Designing a minibinder against a Chitinimonas acyl-CoA thioester hydrolase

The target is an acyl-CoA thioester hydrolase from Chitinimonas, possibly one domain of it: MTAAPPLTVDVFAMRWGDMDALGHLNNTLYYRFCEEARVNWLARHGWGVALSGGSGPILAASSCQFRQPLVYPCAVRVETFVKQIGNRSFTLAHRLSRDDAPEQTAAEAEAVIVWCDYTSGSALPLPDTLRAQLSGAPA

The starting design is an 86-residue minibinder: SGEMEEEYEEVVKELEELLEEYKEEGDPKLALRAKIILEFFEDMYEEIEEGGEDDENEEELELMMDIFEMRDENDFKNIIENHPFQ

Backbone model:
């Protein structure tokens, strides 16, 4: 199957202290790497809480399926894909792997991001520019 | 649809309880996050209801069902409290 290219690819250095007592990457850090990838993409395209003033993203849902443990030393590769673009939200999928073995999926995650006005607490339609960027505008 | 409404009402109750808890604990940031998620969910459900059998609502229905499934694995309390992203 020919898959659409990822929205972005990030590579993060795993630290020895990122491992839990079982000697594997702490499950919560899978979510943290995905978050960093989302923040990097948003910031690179001019979307950030401080930069956007009173509006921006909030995480409304997230899950992660853990398939293989990650063990230090490891450069963690995070591929980010657009799964769905809604009126006030977008859903991103993440595939995590070792950078030196990207064909071996370690984890798959999803995140639902809602665009909102931080002052009123209301969900807002996605800005037109953001929608275009998510739809495959050049990186 | 009756099953979706039942799960929708359960989600709303869960978020309303979290919102009230955060307000009483004096944590305005968590309360704001709960409020945003609740209003988003309510708006999405209203759009689905107003659209009836319209195919244009299919993506929103799919999104709602996806959120229900994510909630089973990573509930709203955990999302709001332990992944304070922004």
């Amino acid at each position: 199957m020919t898959a659409a290219p990822p929205l972005t690819v990030d590579v993060f250095a795993m630290r020895w202290g990122d491992m839990d007592a079982l000697g594997h990457l702490n499950n919560t850090l899978y979510y943290r790497f995905c978050e960093e990838a989302r923040v990097n993409w948003l910031a690179r395209h001019g979307w950030g809480v401080a930069l956007s003033g009173g509006s921006g993203p909030i995480l409304a849902a997230s899950s992660c399926q853990f398939r293989q443990p990650l063990v230090y030393p490891c450069a963690v590769r995070v591929e980010t894909f657009v799964k769905q673009i809604g009126n006030r939200s977008f859903t991103l999928a993440h595939r995590l792997s070792r950078d030196d073995a990207p064909e071996q999926t370690a984890a798959e995650a999803e995140a639902v991001i809602v665009w909102c006005d931080y002052t009123s607490g209301s969900a807002l339609p996605l800005p037109d520019t953001l929608r275009a960027q998510l739809s495959g505008a050049p990186a | 649809s009756g099953e979706m409404e039942e799960e929708y009402e359960e989600v709303v109750k869960e978020l309303e309880e979290l919102l009230e808890e955060y307000k009483e604990e004096g944590d305005p940031k968590l309360a704001l996050r709960a409020k945003i998620i609740l209003e988003f969910f309510e708006d999405m459900y209203e759009e689905i209801e107003e659209g009836g059998e319209d195919d244009e609502n299919e993506e929103e229905l799919e999104l709602m069902m996806d959120i229900f499934e994510m909630r089973d694995e990573n509930d709203f309390k955990n999302i709001i409290e332990n992944h304070p992203f922004q």

All structures and outcomes here are computed predictions, untested by experiment.

The first design makes the replacements F76R+H83F, and compared with the starting binder it shows a large predicted loss of affinity. The binder's F76, in helix 4, grazes the target's A60, and its loop residue H83 rests on the target's Y31. After the change, the model cannot place the binder with confidence. A new charge near a nonpolar patch or the loss of histidine's polar ring could each be responsible. The starting binder remains the working design.

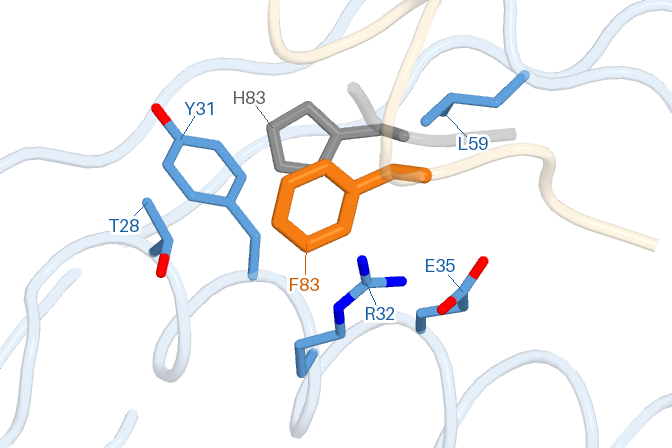
H83F beside the target's Y31, R32 and L59, with the old side chain in gray, the new one in orange and target residues in blue. Throughout, dashed lines are the polar contacts of just the one model drawn; some don't hold up in repeat predictions, and the text doesn't count them.

K35T likely makes a much poorer binder than the working design. From helix 2, the binder's K35 hydrogen bonds to the backbone of the target's S120, whereas the threonine version has no reliable pose. Threonine is probably too short to reach that backbone, and its branched side chain is also less suited to a helix. Lysine stays.

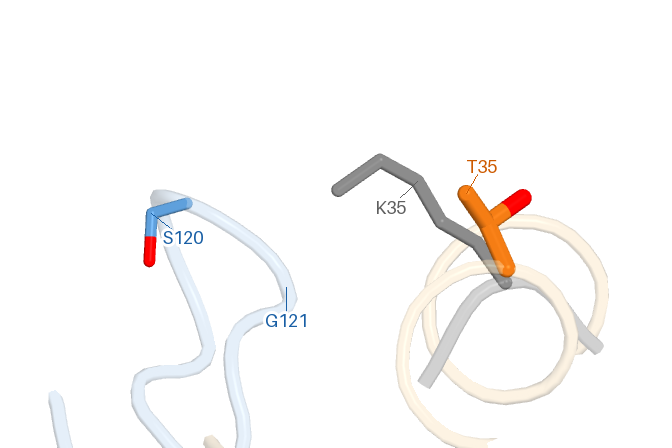
K35T, with the variant laid onto the earlier pose, near the target's S120 and G121.

Were the binder to take on E59H+I79Y+H83M, the predicted result would be weaker binding. In helix 3, binder position 59 trades a backbone hydrogen bond to the target's Q84 for side-chain bonds to its K83 and E110. Y79 bonds to the target's S62 backbone but gives up isoleucine's packing against L59, A61 and S62, while the binder's M83 leaves the target's Y31 for the L59 to A61 stretch. The binder shifts, losing the salt bridge from its E47 to the target's R88. The new contacts apparently do not repay the old, and the set is dropped.

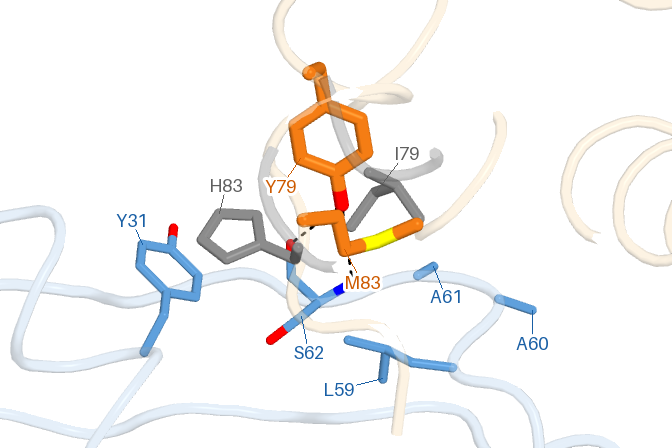
H83M and I79Y with the target's Y31 and L59 to S62.

Predicted binding under F40R+F76L is severely impaired. The binder's F40, in helix 2, lies against the target's S89 and V114, and its F76 only brushes A60. With both rings gone, no dependable pose emerges. Arginine would bring a positive charge to a partly nonpolar site near the target's own R88, a plausible problem, although the leucine may also contribute. Neither is kept.

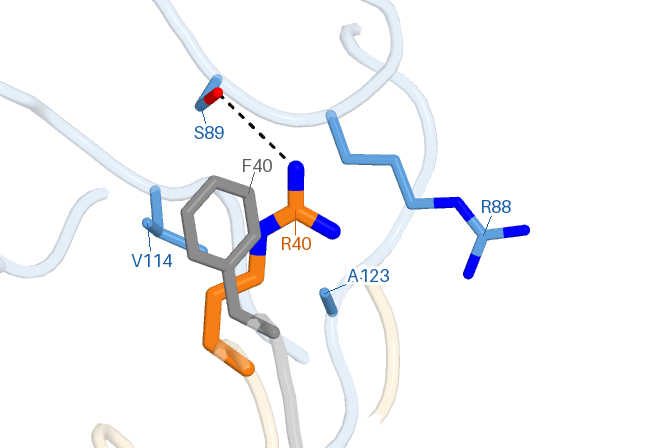
F40R among the target's R88, S89, V114 and A123.

The model suggests that I79W leaves affinity far lower than before. The binder's I79, in helix 4, sits against the target's L59, A61 and S62, and with tryptophan the binder's position becomes uncertain. A broad, rigid ring probably cannot fit where the compact isoleucine does, so I79 remains.

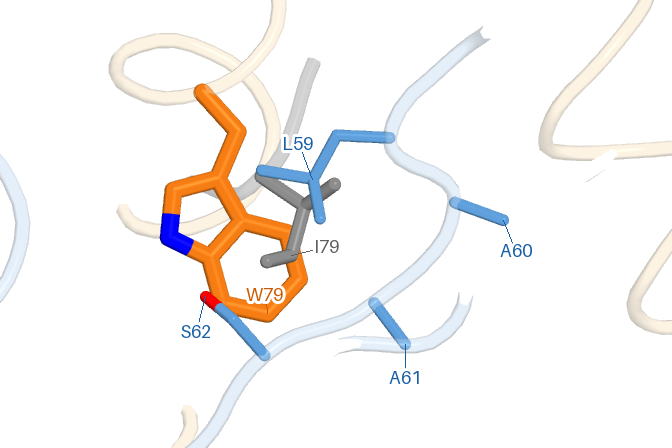
I79W against the target's L59, A60, A61 and S62.

Compared with the working design, the binder carrying M4L+F85M shows a predicted gain in affinity. Binder position 4, in helix 1, has no lasting contact with the target as either residue. In the tail, F85 leans on the target's L59, whereas M85 reaches its E35, R38 and P57, and the binder's I79 adds a contact with the target's A60. Flexible methionine may follow this surface better than a ring does, though an indirect effect of L4 cannot be excluded. This becomes the working design.

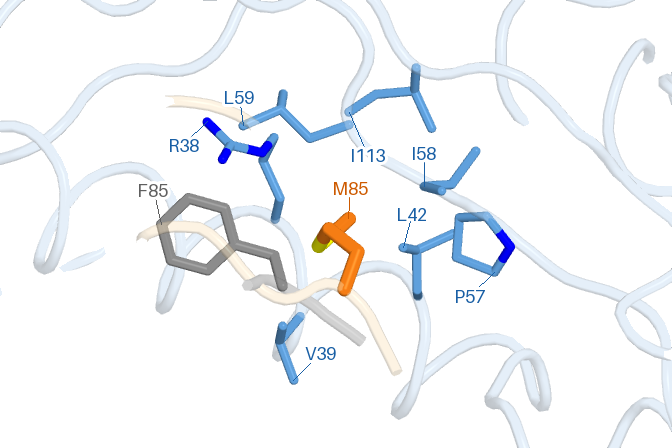
F85M near the target's R38, P57, I58 and L59.

H83Q likely gives a far poorer binder. The binder's histidine touches the target's Y31 and L59, while glutamine hydrogen bonds to the side chain and backbone of the target's S62. The pose shifts, and the binder's E47, E59 and D66 lose their links to the target's R88, Q84 and K83, respectively. The local bonds seem to come at the expense of the wider fit, and H83 is retained.

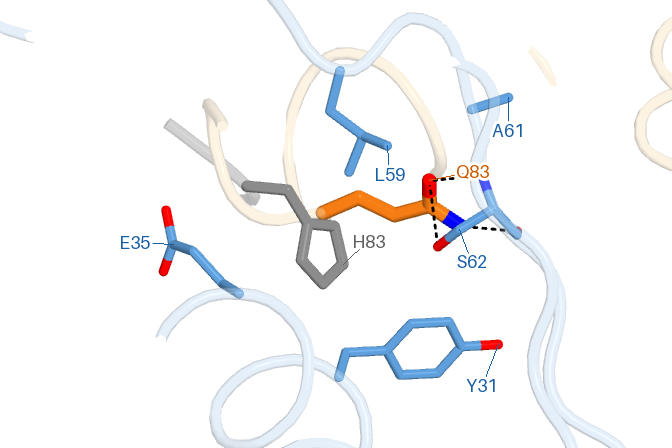
H83Q with the target's Y31, L59, A61 and S62.

With I36E+E39D, the binder would be expected to bind much more weakly. In helix 2, the binder's I36 nestles against the target's I58, C116 and G121, and its E39 skims G121 and S122. The variant finds no convincing pose. Burying a carboxylate among nonpolar groups is costly because it must shed water, which makes I36E the natural suspect, but the replacements are not tested apart. Both are discarded.

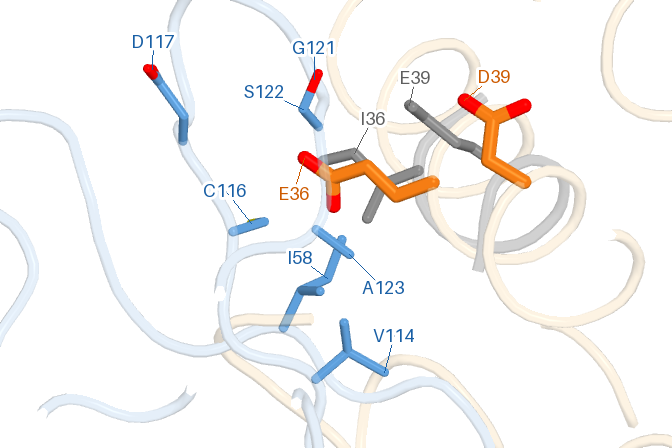
I36E and E39D, with the variant laid onto the earlier pose, near the target's I58, C116, G121 and S122.

Binding under M70V is predicted to be impaired. From helix 3, the binder's M70 spreads over the target's A61, S62, S63, E110 and V112. Valine keeps most of these neighbors and makes a backbone hydrogen bond to S63, but the pose moves. The binder's I36 leaves the target's I58 and C116 for L51 and Y118, and its K35 lets go of the target's S120. The shorter side chain may force the binder to reseat itself, and methionine stays.

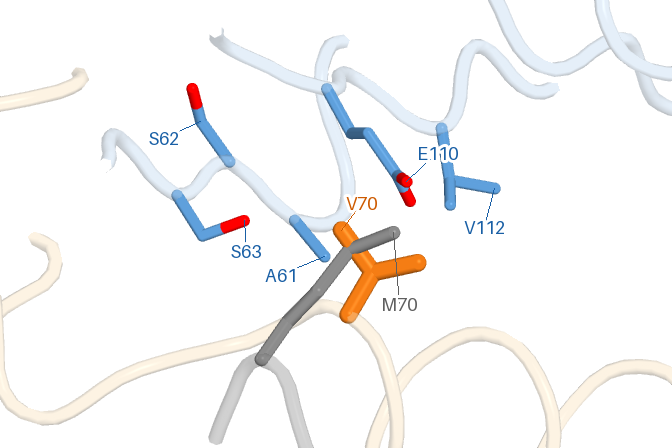
M70V over the target's A61 to S63, E110 and V112.

The model suggests that I36V+E47D+Q86I raises affinity. The binder's V36 keeps isoleucine's partners and adds the target's V114, and its D47 preserves the salt bridge to the target's R88. The clearest change is at the binder's last residue. Q86 touches the target's Y118, whereas I86 settles against its V39, V49, L51 and P57 and makes a backbone hydrogen bond to R38. Covering that nonpolar patch is a plausible source of the gain, though the credit cannot be divided. All three enter the working design.

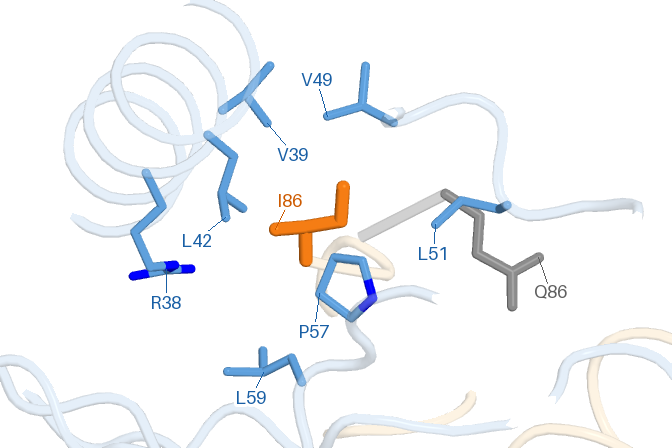
Q86I, with the old binder laid onto the new pose, among the target's R38, V39, V49, L51 and P57.

Relative to this working design, the binder carrying D43W shows a predicted loss of affinity. The binder's D43, in helix 2, forms a salt bridge with the target's R88. Tryptophan lies against N87 and R88 but cannot pair with the charge, and the binder's D47 loses its own bridge to that arginine. This spot appears to value charge pairing over added bulk, so D43 stays.

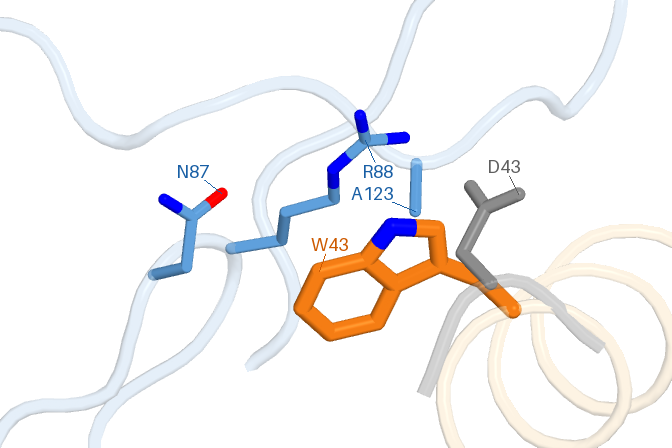
D43W beside the target's N87 and R88.

V36I+F40Y is likely a much poorer binder. The binder's I36 meets the same target residues as valine, and its Y40 keeps the target's S89 and V114 but not R88. In helix 3, the binder's E59 and D66 lose their bonds to the target's Q84 and K83. Since earlier working designs carry I36, tyrosine's added hydroxyl is a reasonable suspect, but the small local changes do not explain so large a drop. The pair is set aside.

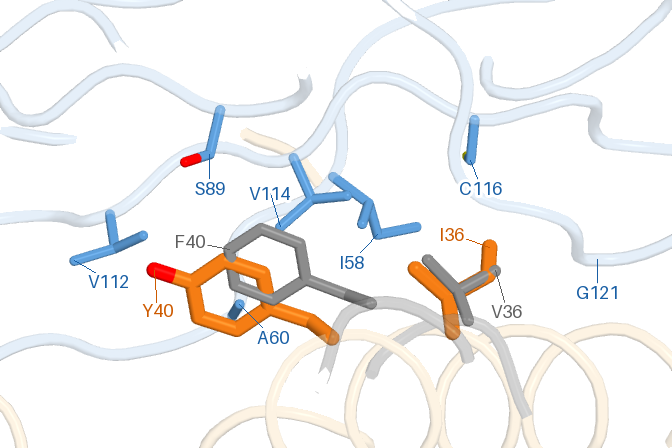
V36I and F40Y near the target's I58, S89, V114 and C116.

Were the binder to adopt N74E+I86T, the expected result would be a large loss of binding. Its loop residue N74 hydrogen bonds to the target's Y31 and the backbone of S62, while glutamate makes no persistent contact. The binder's T86 keeps the bond to the target's R38 and adds one to E35, but abandons the patch around V39, V49, L51 and P57. Both losses could matter, and neither replacement is carried forward.

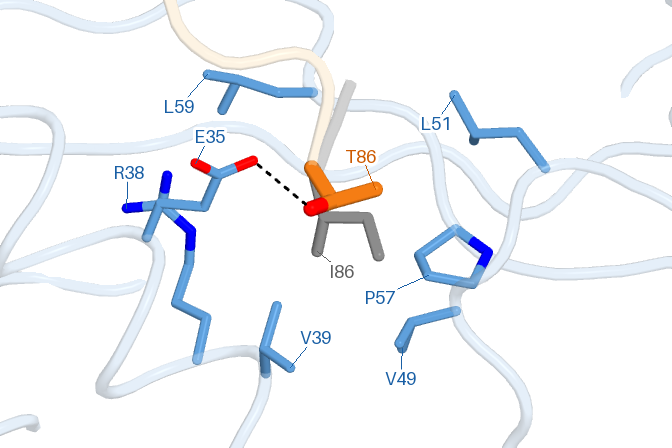
I86T with the target's E35, R38, V39, V49, L51 and P57.

Modelled binding under K35R+M70I+N82R is sharply impaired. The binder's R35 still bonds to the target's S120 backbone. Its I70 holds the target's A61 to S63 but no longer reaches E110 or V112, and its R82 merely grazes the target's R32, where N82 makes a backbone hydrogen bond. Lost reach at position 70 and the approach of like charges are both plausible costs. The working design is unchanged.

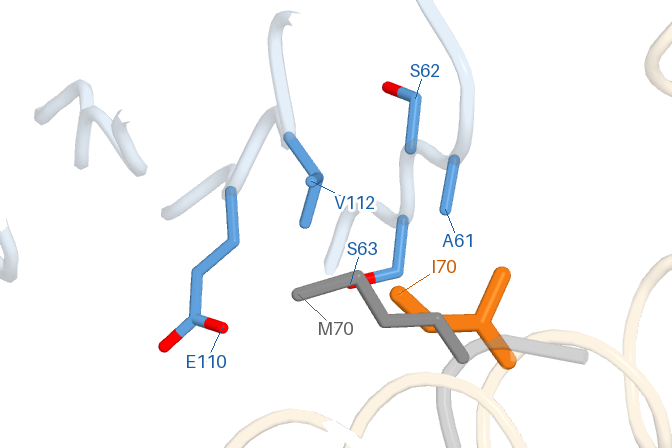
M70I over the target's A61 to S63, E110 and V112.

The model suggests that D66L+M70V leaves affinity much lower. The binder's D66, in helix 3, forms a salt bridge with the target's K83, whereas leucine only skims the target's T91, E110 and V112. The binder's V70 retains just the target's A61, and its I67 comes away from A61 and V112. Helix 3 seems to loosen when it loses both the charge pair and methionine's reach, and the replacements are rejected.

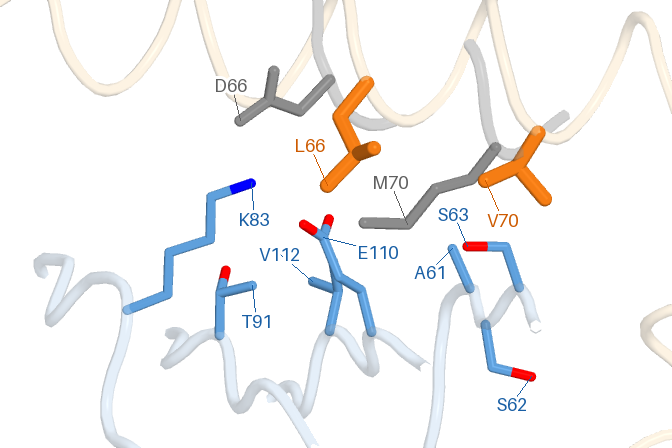
M70V and D66L near the target's A61, K83, E110 and V112.

Against the working design, the binder carrying I79K shows a steep predicted fall in affinity. Its isoleucine lies on the target's A61 and S62, while lysine finds no steady partner, and the binder's E59 and D66 lose the target's Q84 and K83. A charged side chain probably prefers water to this uncharged strand. I79 is kept.

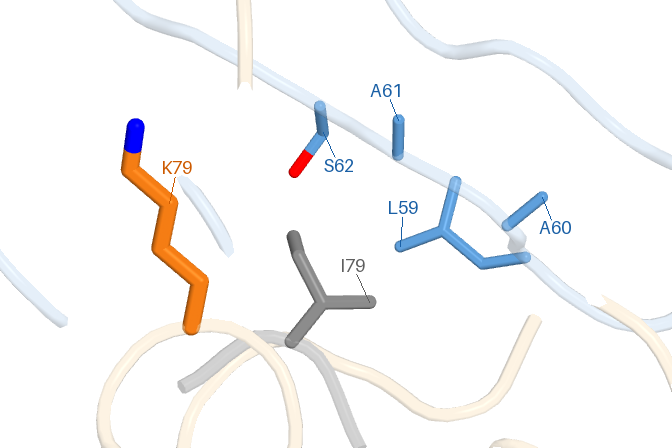
I79K beside the target's L59 to S62.

E39N likely makes a better binder. In helix 2, the binder's E39 only brushes the target's G121 to A123 loop, whereas N39 hydrogen bonds to the G121 backbone. An amide can donate a hydrogen bond to a backbone carbonyl, which a charged glutamate cannot, and this may explain the gain. The binder's F40 also picks up the target's A123, and its E73 and I79 regain the target's Q65 and L59. N39 joins the working design.

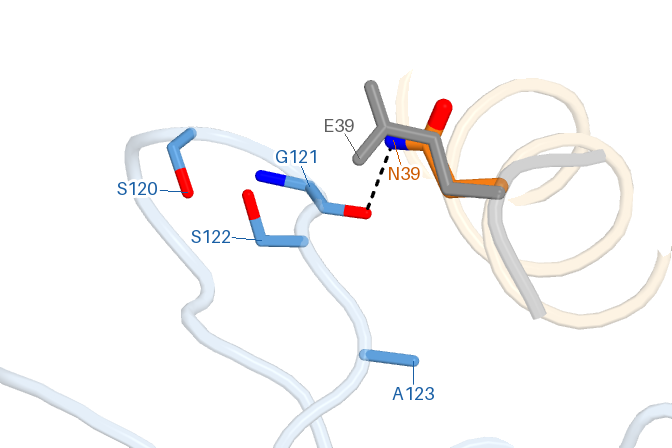
E39N next to the target's S120 to A123 loop.

If this updated binder took on H83Q, the predicted result would be far weaker binding. Glutamine keeps the histidine's contact with the target's Y31 and adds hydrogen bonds to S62. As in the earlier H83Q design, though, the binder's E59 and D66 lose the target's Q84 and K83. The repetition suggests that glutamine here is at odds with the seating of helix 3, so histidine stays.

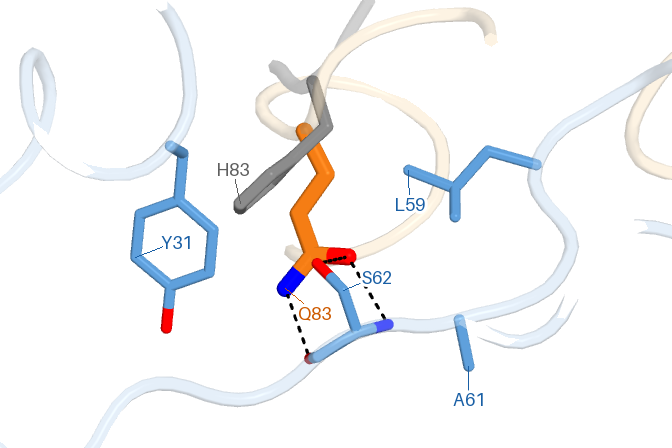
H83Q with the target's Y31 and S62.

Binding under I79F is predicted to be weakened. The binder's phenylalanine keeps the target's L59, A61 and S62 and adds A60, but its K35, E73 and N74 lose their hydrogen bonds to the target's S120, Q65 and S62 backbone. The ring suits the surface chemically, yet its bulk may disturb the surrounding fit. Isoleucine is retained.

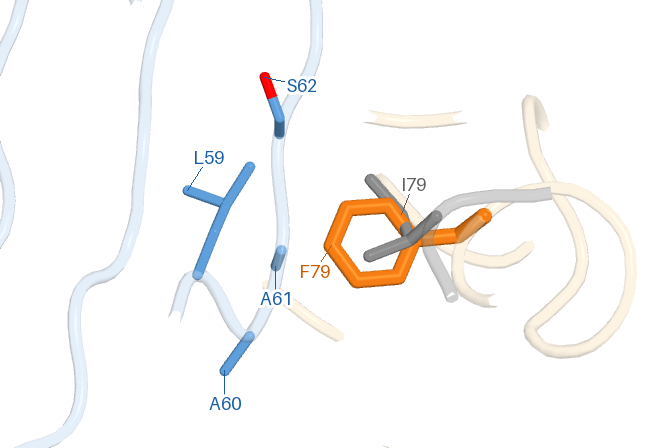
I79F against the target's L59 to S62.

The best design overall carries M4L+I36V+E39N+E47D+F85M+Q86I. It has a confidently modelled interface and is predicted to bind far better than the starting design.

Its sequence is: SGELEEEYEEVVKELEELLEEYKEEGDPKLALRAKVILNFFEDMYEDIEEGGEDDENEEELELMMDIFEMRDENDFKNIIENHPMI

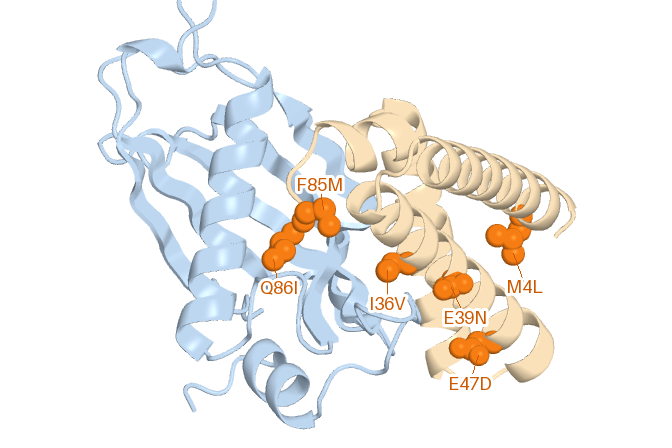
The final complex, with the target in pale blue, the binder in pale orange and the side chains that differ from the start as orange spheres.

The predictions favor a binder that covers the target's exposed strands with nonpolar side chains of well-matched size. In helix 2, the binder's V36 and F40 cover the target's I58, V114 and C116 region. In helix 3, the binder's L63, I67 and long, flexible M70 gather around the target's V112 and A61, and in helix 4 its compact I79 lies along the target's L59 to S62. The tail does best with methionine at 85 and isoleucine at 86, the latter against the target's V39, V49 and P57.

Around that core, the predictions favor specific polar partners: acidic residues at binder positions 43 and 47 for the target's R88, and at 66 for its K83. The binder's K35, N39 and N74 hydrogen bond to the target's backbone at S120, G121 and S62, while the binder's H83 rests on the target's Y31.

On the binder, the model disfavors rings or lysine at 79, threonine at 35, tryptophan at 43, glutamine at 83 and short branched residues at 70. Charges at 36 or 40 and threonine at 86 also look risky, though they appear only in combinations. A new local contact tends to be a poor trade when established ones elsewhere are lost with it.